# Side-chain swaps in a nanobody against UPF0102 protein COB46_09095

The target is UPF0102 protein COB46_09095 from a Rhodospirillaceae bacterium.

Target sequence: MTVSGRAKTSTKKRAQQRGRWAEVLARTMLKLKGHKILAKNYKTKVGEIDIITRKNNVIGFVEVKARRSEREAAEAISQHQKSRIERTAEHFMVHQPEHQNCDMRFDVALVTGPVSIHILYDAWRP

Starting nanobody, numbered sequentially rather than by an antibody scheme: QVQLQESGGGLVQAGGSLRLSCAASGNISSIYAMGWYRQAPGKEREFVAAILSDGSTNYADSVKGRFTISRDNAKNTVYLQMNSLKPEDTAVYYCASRLKRYWGQGTQVTVSS

Every structure and binding outcome here comes from prediction, and nothing has been measured.

## Candidate 1

In the starting design, the first baseline, CDR1 residue Ala33 rests against the target's Glu90. What follows from swapping alanine 33 to histidine?

The candidate is inferior by the score. His33 still touches only Glu90, so the ring probably adds bulk where there is little use for it.

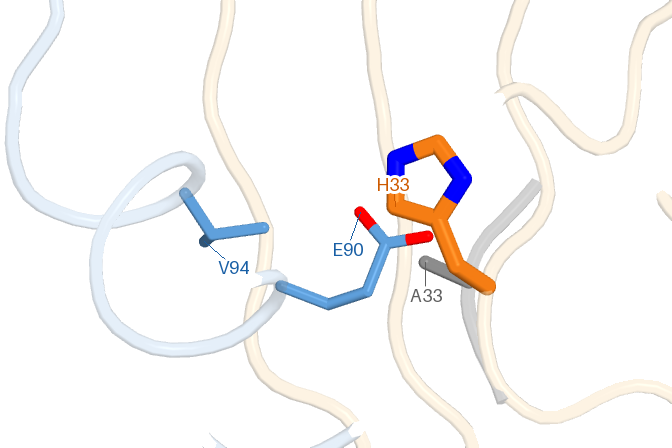
Alanine 33 to histidine near Glu90 and Val94, with the old side chain gray, the new one orange and target residues blue. Each close-up shows one of several predicted models, with close polar atoms joined by dashes; the text counts only contacts that most of the models share.

## Candidate 2

Tyr32 in CDR1 lies against the target's Val46, Arg87 and Glu90. How does tyrosine 32 to valine fare?

The calculation disfavors it. Val32 keeps Arg87 and Glu90 but loses Val46. It may suffer from having neither tyrosine's reach nor a polar group for its charged neighbors.

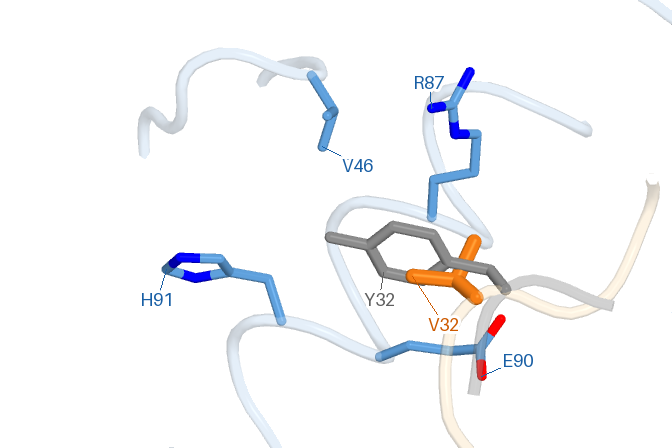
Tyrosine 32 to valine, with the target's Val46, Arg87 and Glu90.

## Candidate 3

What about tyrosine 32 to leucine, at the same patch of target Val46, Arg87 and Glu90?

This too is inferior by the score. Leu32 touches Arg87 and Glu90, hydrogen-bonding to the latter through its backbone, but misses Val46. A purely hydrocarbon side chain seems poorly matched to this largely charged patch.

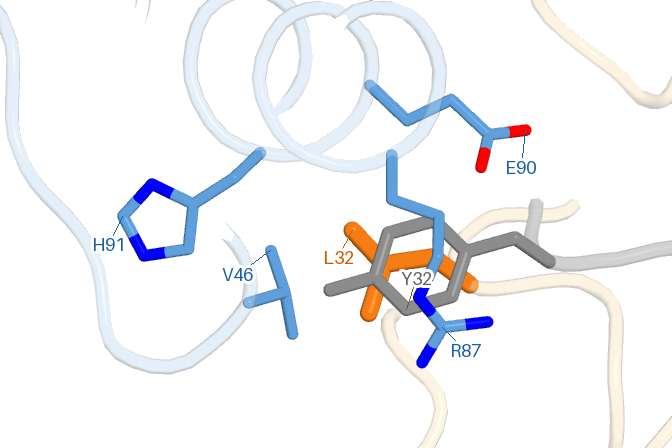
Tyrosine 32 to leucine beside target residues Val46, Arg87 and Glu90.

## Candidate 4

Tyr59 in CDR2 has no lasting contact with the target. Does tyrosine 59 to phenylalanine matter?

The score is essentially unchanged, and the baseline stays. Phe59 also stays clear of the target, so the missing hydroxyl presumably has no interface role.

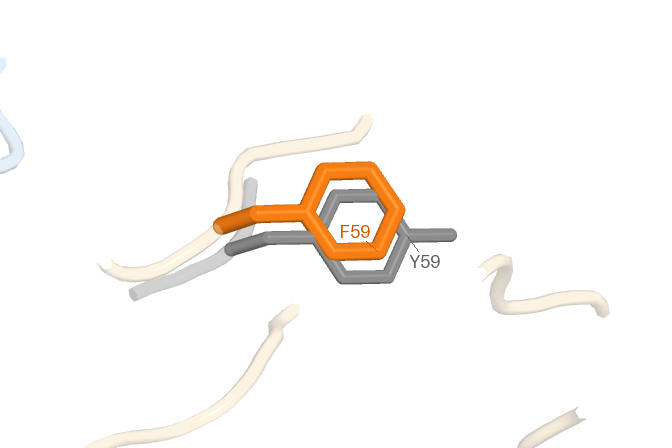
Tyrosine 59 to phenylalanine, with no target residue near enough to draw.

## Candidate 5

The binder's Tyr32 spans the target's Val46, Arg87 and Glu90. What does tyrosine 32 to tryptophan do?

It is disfavored by the calculation. Trp32 retains all those partners, so the contacts alone do not explain the result. The larger ring may fit less comfortably.

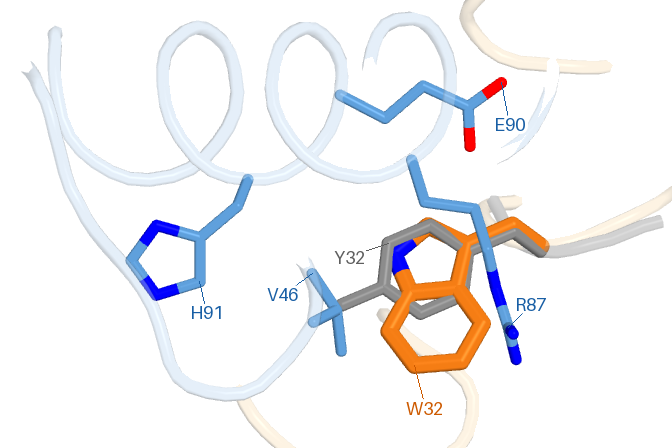
Tyrosine 32 to tryptophan against the target's Val46, Arg87 and Glu90.

## Candidate 6

Besides Val46, the target partners of Tyr32 include positive Arg87 and negative Glu90. How does tyrosine 32 to arginine compare?

By the score, it is inferior to the baseline. Arg32 forms a salt bridge with Glu90, but loses Val46 and brings its charge close to Arg87. Repulsion plausibly offsets the attraction.

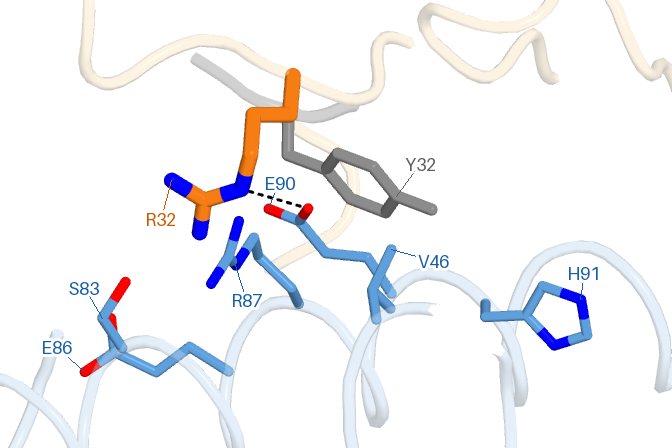
Tyrosine 32 to arginine among the target's Val46, Glu86, Arg87 and Glu90.

## Candidate 7

Leu99 in CDR3 nestles among the target's Glu86, Glu90, Met104, Phe106 and Pro126. What comes of leucine 99 to serine?

The calculation disfavors the swap. Ser99 only grazes Glu90, Met104 and Pro126. A small polar side chain probably leaves the hydrophobic surface of Met104 and Phe106 underfilled.

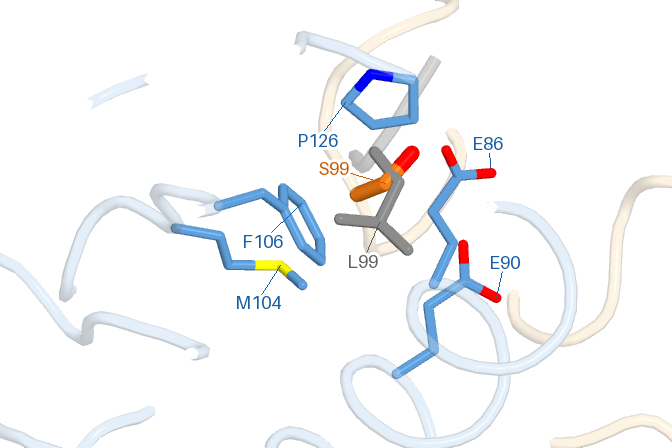
Leucine 99 to serine, with the target's Glu86, Glu90, Met104, Phe106 and Pro126.

## Candidate 8

The binder's Tyr32 contacts the target's Val46, Arg87 and Glu90, while Tyr59 has no steady partner. What happens with tyrosine 32 to lysine plus tyrosine 59 to leucine?

The pair is far inferior by the score. Lys32 merely brushes those residues and His91, and Leu59 remains off the interface. Loosened packing at 32 is a possible cause, but neither swap is tested alone.

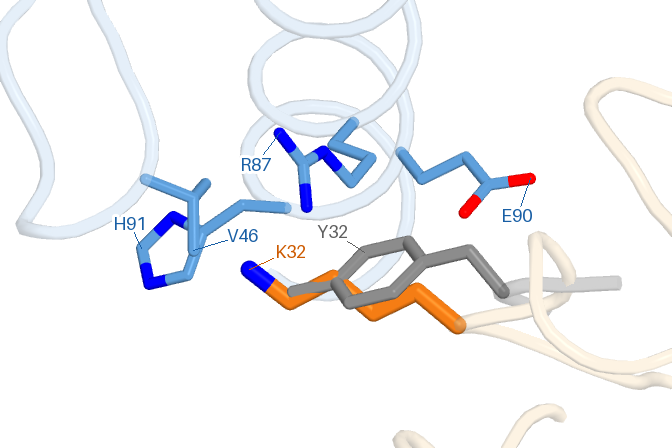
Tyrosine 32 to lysine near the target's Val46, Arg87, Glu90 and His91.

## Candidate 9

In CDR3, Arg98 hydrogen-bonds to the target's Gln100 backbone and touches Met104, while Lys100 lies against target Pro126. How do arginine 98 to histidine and lysine 100 to arginine fare together?

The calculation favors them, and both enter the baseline. His98 only skims Glu90, but Arg100 hydrogen-bonds to the backbones of target Gln100 and Cys102. The binder's Asn58 also gains contact with Pro97. Arginine's several hydrogen-bond donors may be better placed at 100, though the credit belongs to the pair.

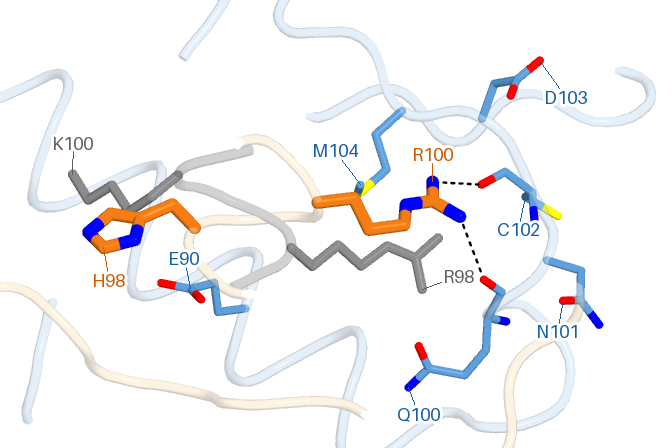
Arginine 98 to histidine and lysine 100 to arginine, with the old binder laid onto the new pose near target Glu90, Gln100, Cys102 and Met104.

## Candidate 10

The binder's Ala33 touches target Glu90, and Leu52 in CDR2 leans on His91 and Val94. What is the effect of alanine 33 to aspartate with leucine 52 to isoleucine?

The candidate is strongly disfavored by the calculation. Ile52 keeps leucine's partners, whereas Asp33 sets a negative charge against Glu90. Repulsion is the likelier cause, although the isoleucine could contribute.

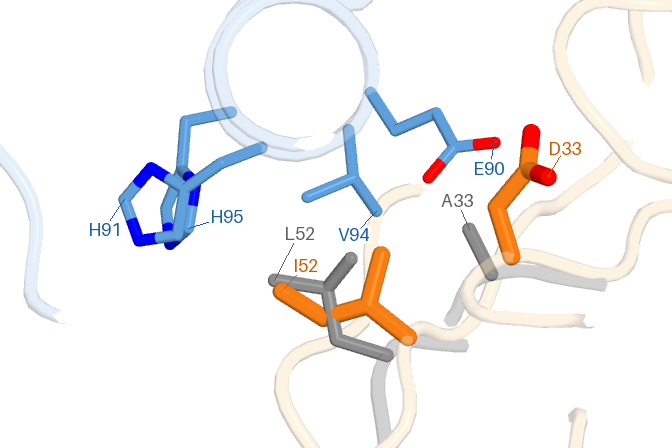
Alanine 33 to aspartate and leucine 52 to isoleucine by the target's Glu90, His91 and Val94.

## Candidate 11

Asn58 in CDR2 hydrogen-bonds to the target's Val94 backbone and touches Val94 and Pro97. Where does asparagine 58 to serine land?

It is superior by the score and joins the baseline. Ser58 makes the same contacts, so they offer no clear explanation. Perhaps the shorter side chain supplies the hydrogen bond with less crowding.

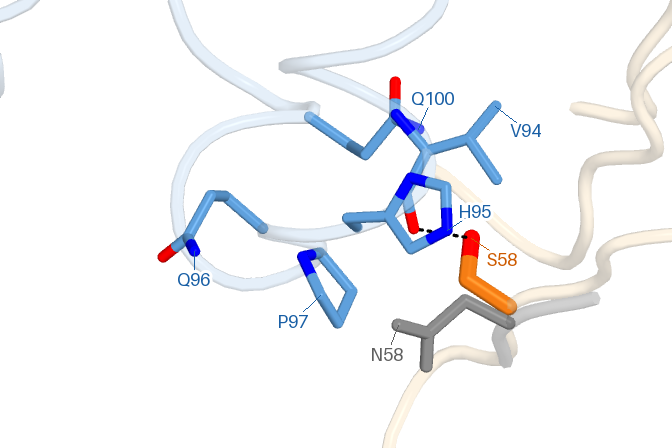
Asparagine 58 to serine beside the target's Val94 and Pro97.

## Candidate 12

The binder's Leu99 now contacts target Glu86, Ala89, Glu90, Met104, Phe106 and Pro126. Its Arg100 bonds to the Gln100 and Cys102 backbones and touches Met104. What of leucine 99 to phenylalanine with arginine 100 to tryptophan?

The calculation heavily disfavors this combination. Phe99 keeps leucine's partners and adds a backbone hydrogen bond to Glu90. Trp100 holds only Met104, and Ser58 slips off Pro97. Losing arginine's hydrogen bonds may be costly, but crowding by either ring is also possible.

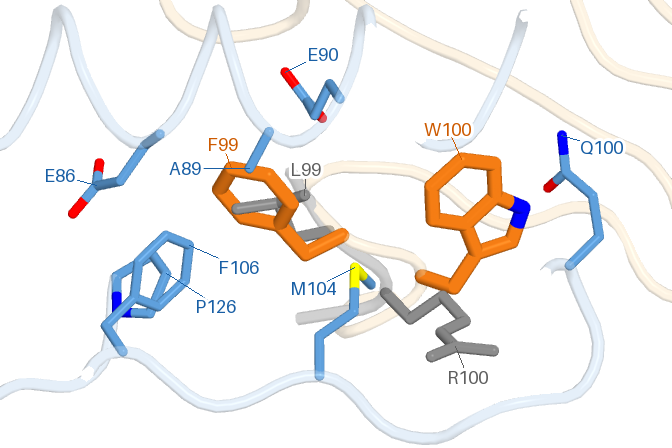
Leucine 99 to phenylalanine and arginine 100 to tryptophan near target Glu90, Gln100, Met104 and Phe106.

## Candidate 13

In this baseline, Tyr32 reaches the target's Val46, Arg87, Glu90 and His91. How does tyrosine 32 to asparagine perform?

The two are about level by the score, and tyrosine stays. Asn32 touches Arg87 and hydrogen-bonds to Glu90. A neutral polar group may make up for the lost packing, suggesting that the Val46 contact is not essential.

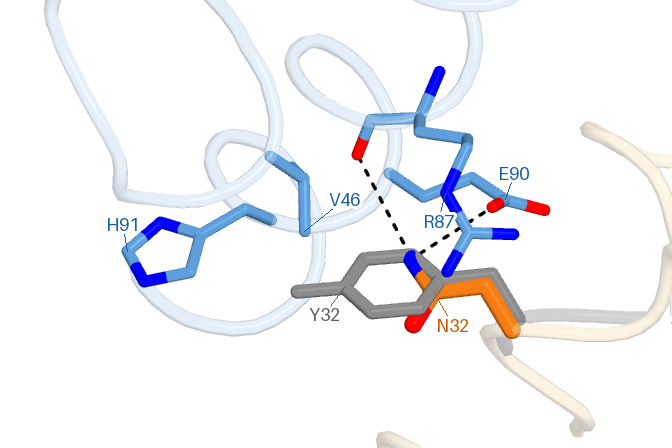
Tyrosine 32 to asparagine, with the target's Val46, Arg87, Glu90 and His91.

## Candidate 14

In CDR3, His98 lightly touches the target's Glu90 and Pro126, while Arg101 rests on Pro126 and hydrogen-bonds to its backbone. What results from histidine 98 to lysine with arginine 101 to isoleucine?

The calculation has no real preference, so neither swap is kept. Lys98 grazes Glu86 and Glu90, and Ile101 rests on Pro126 without the hydrogen bond. That bond appears dispensable, unless the swaps offset each other.

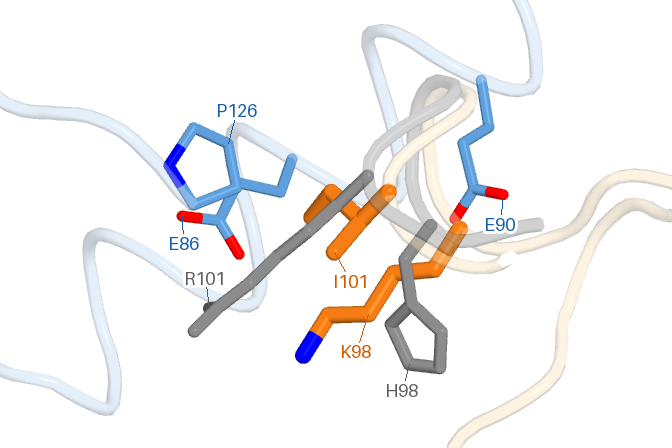
Histidine 98 to lysine and arginine 101 to isoleucine near the target's Glu86, Glu90 and Pro126.

## Candidate 15

The binder's Arg101 meets target Pro126 through both packing and a hydrogen bond. How does arginine 101 to proline turn out?

It is far inferior by the score. Pro101 has no stable target contact, Ser58 loses the target's Pro97, and Leu99 loses Ala89. These wider losses suggest that proline's constrained backbone reshapes CDR3 and shifts the binder.

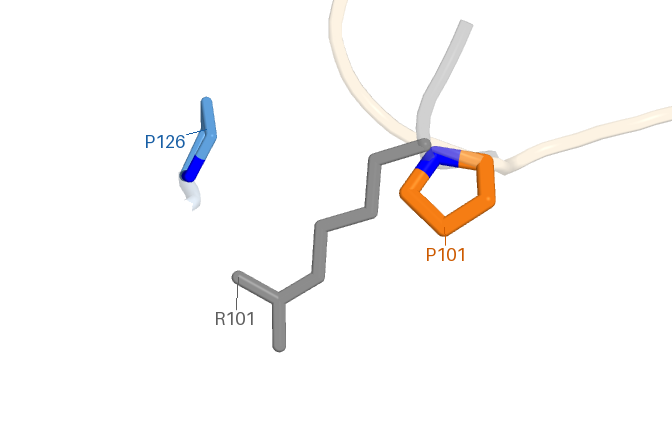
Arginine 101 to proline beside the target's Pro126.

## Candidate 16

The binder's Tyr32 covers target Val46, Arg87, Glu90 and His91, while Ser58 bonds to the Val94 backbone and touches Val94 and Pro97. What follows from tyrosine 32 to histidine with serine 58 to valine?

The pair is disfavored by a wide margin in the calculation. His32 keeps Arg87 and Glu90, with a backbone hydrogen bond to the latter. Val58, lacking a hydroxyl, only rests on Val94, and framework Phe47 loses its backbone hydrogen bond to target Asn101. The lost bonds may matter, but the swaps' effects cannot be separated.

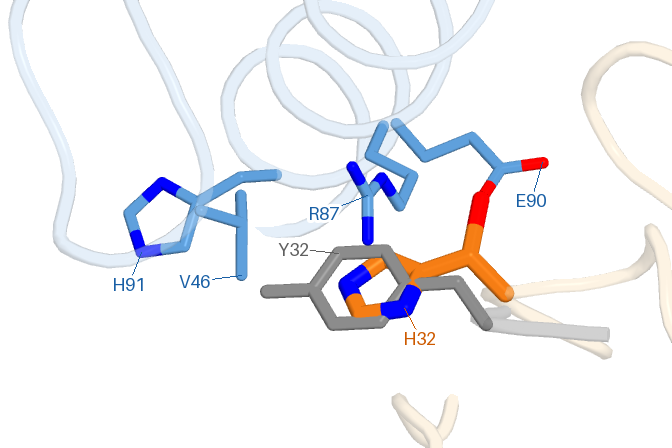
Tyrosine 32 to histidine by the target's Val46, Arg87, Glu90 and His91.

## Candidate 17

Ser56 in CDR2 makes only glancing contact with the target's Val94 and His95. What does serine 56 to phenylalanine bring?

Favored by the calculation, it becomes part of the baseline. Phe56 presses against both residues, and the binder's Ala50 now meets Val94, although Leu99 loses Pro126. The ring likely covers helix surface that serine leaves exposed.

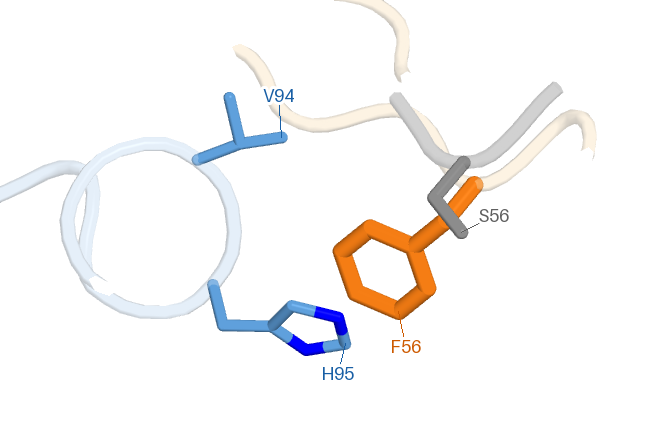
Serine 56 to phenylalanine against the target's Val94 and His95.

## Candidate 18

With the binder's Phe56 lying on target Val94 and His95, how does phenylalanine 56 to methionine compare?

The score marks it as inferior, and phenylalanine stays. Met56 holds only His95, and Ala50 also loses Val94. A flexible chain seems to cover this patch less well than a flat ring.

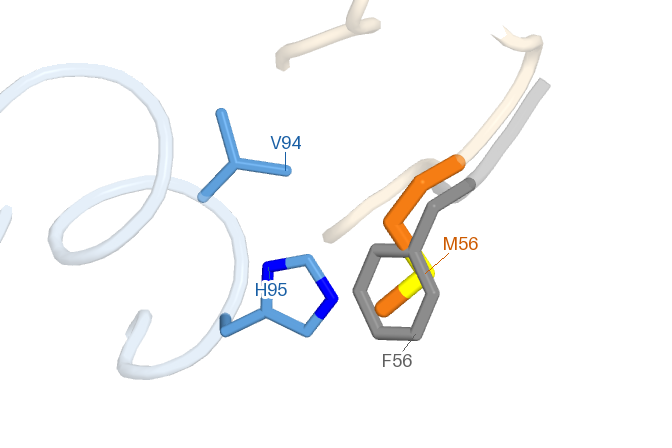
Phenylalanine 56 to methionine near the target's Val94 and His95.

## The resulting design

Candidate 17 is the best overall, far superior to the start by the score and with a confidently predicted interface. It carries serine 56 to phenylalanine, asparagine 58 to serine, arginine 98 to histidine and lysine 100 to arginine.

Its sequence is: QVQLQESGGGLVQAGGSLRLSCAASGNISSIYAMGWYRQAPGKEREFVAAILSDGFTSYADSVKGRFTISRDNAKNTVYLQMNSLKPEDTAVYYCASHLRRYWGQGTQVTVSS

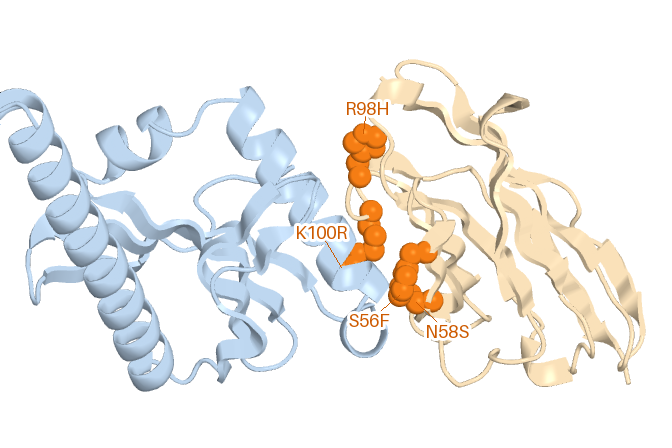
The whole final complex, with the target pale blue, the binder pale orange and side chains that differ from the start as orange spheres.

## What this target wants

Along the target helix bearing Arg87, Glu90, His91, Val94 and His95, the predictions favor close packing. That means tyrosine at binder position 32 (asparagine does about as well), small alanine at 33, leucine at 52 and an aromatic ring at 56. Leucine at 99 suits the hydrophobic surface of the target's Ala89, Met104 and Phe106.

The favored design also hydrogen-bonds to the target's backbone, using Ser58 for Val94 and Arg100 for Gln100 and Cys102. Framework residues Tyr37 and Phe47 add hydrogen bonds to target Gln100 and Asn101, respectively. Binder position 101 appears to need a side chain that can rest on Pro126.

The predictions disfavor valine, leucine, tryptophan or arginine at 32, histidine at 33, serine at 99 and proline at 101. Paired swaps suggest, less firmly, avoiding negative charge beside the target's Glu90 and preserving the hydrogen-bond donors at binder positions 58 and 100.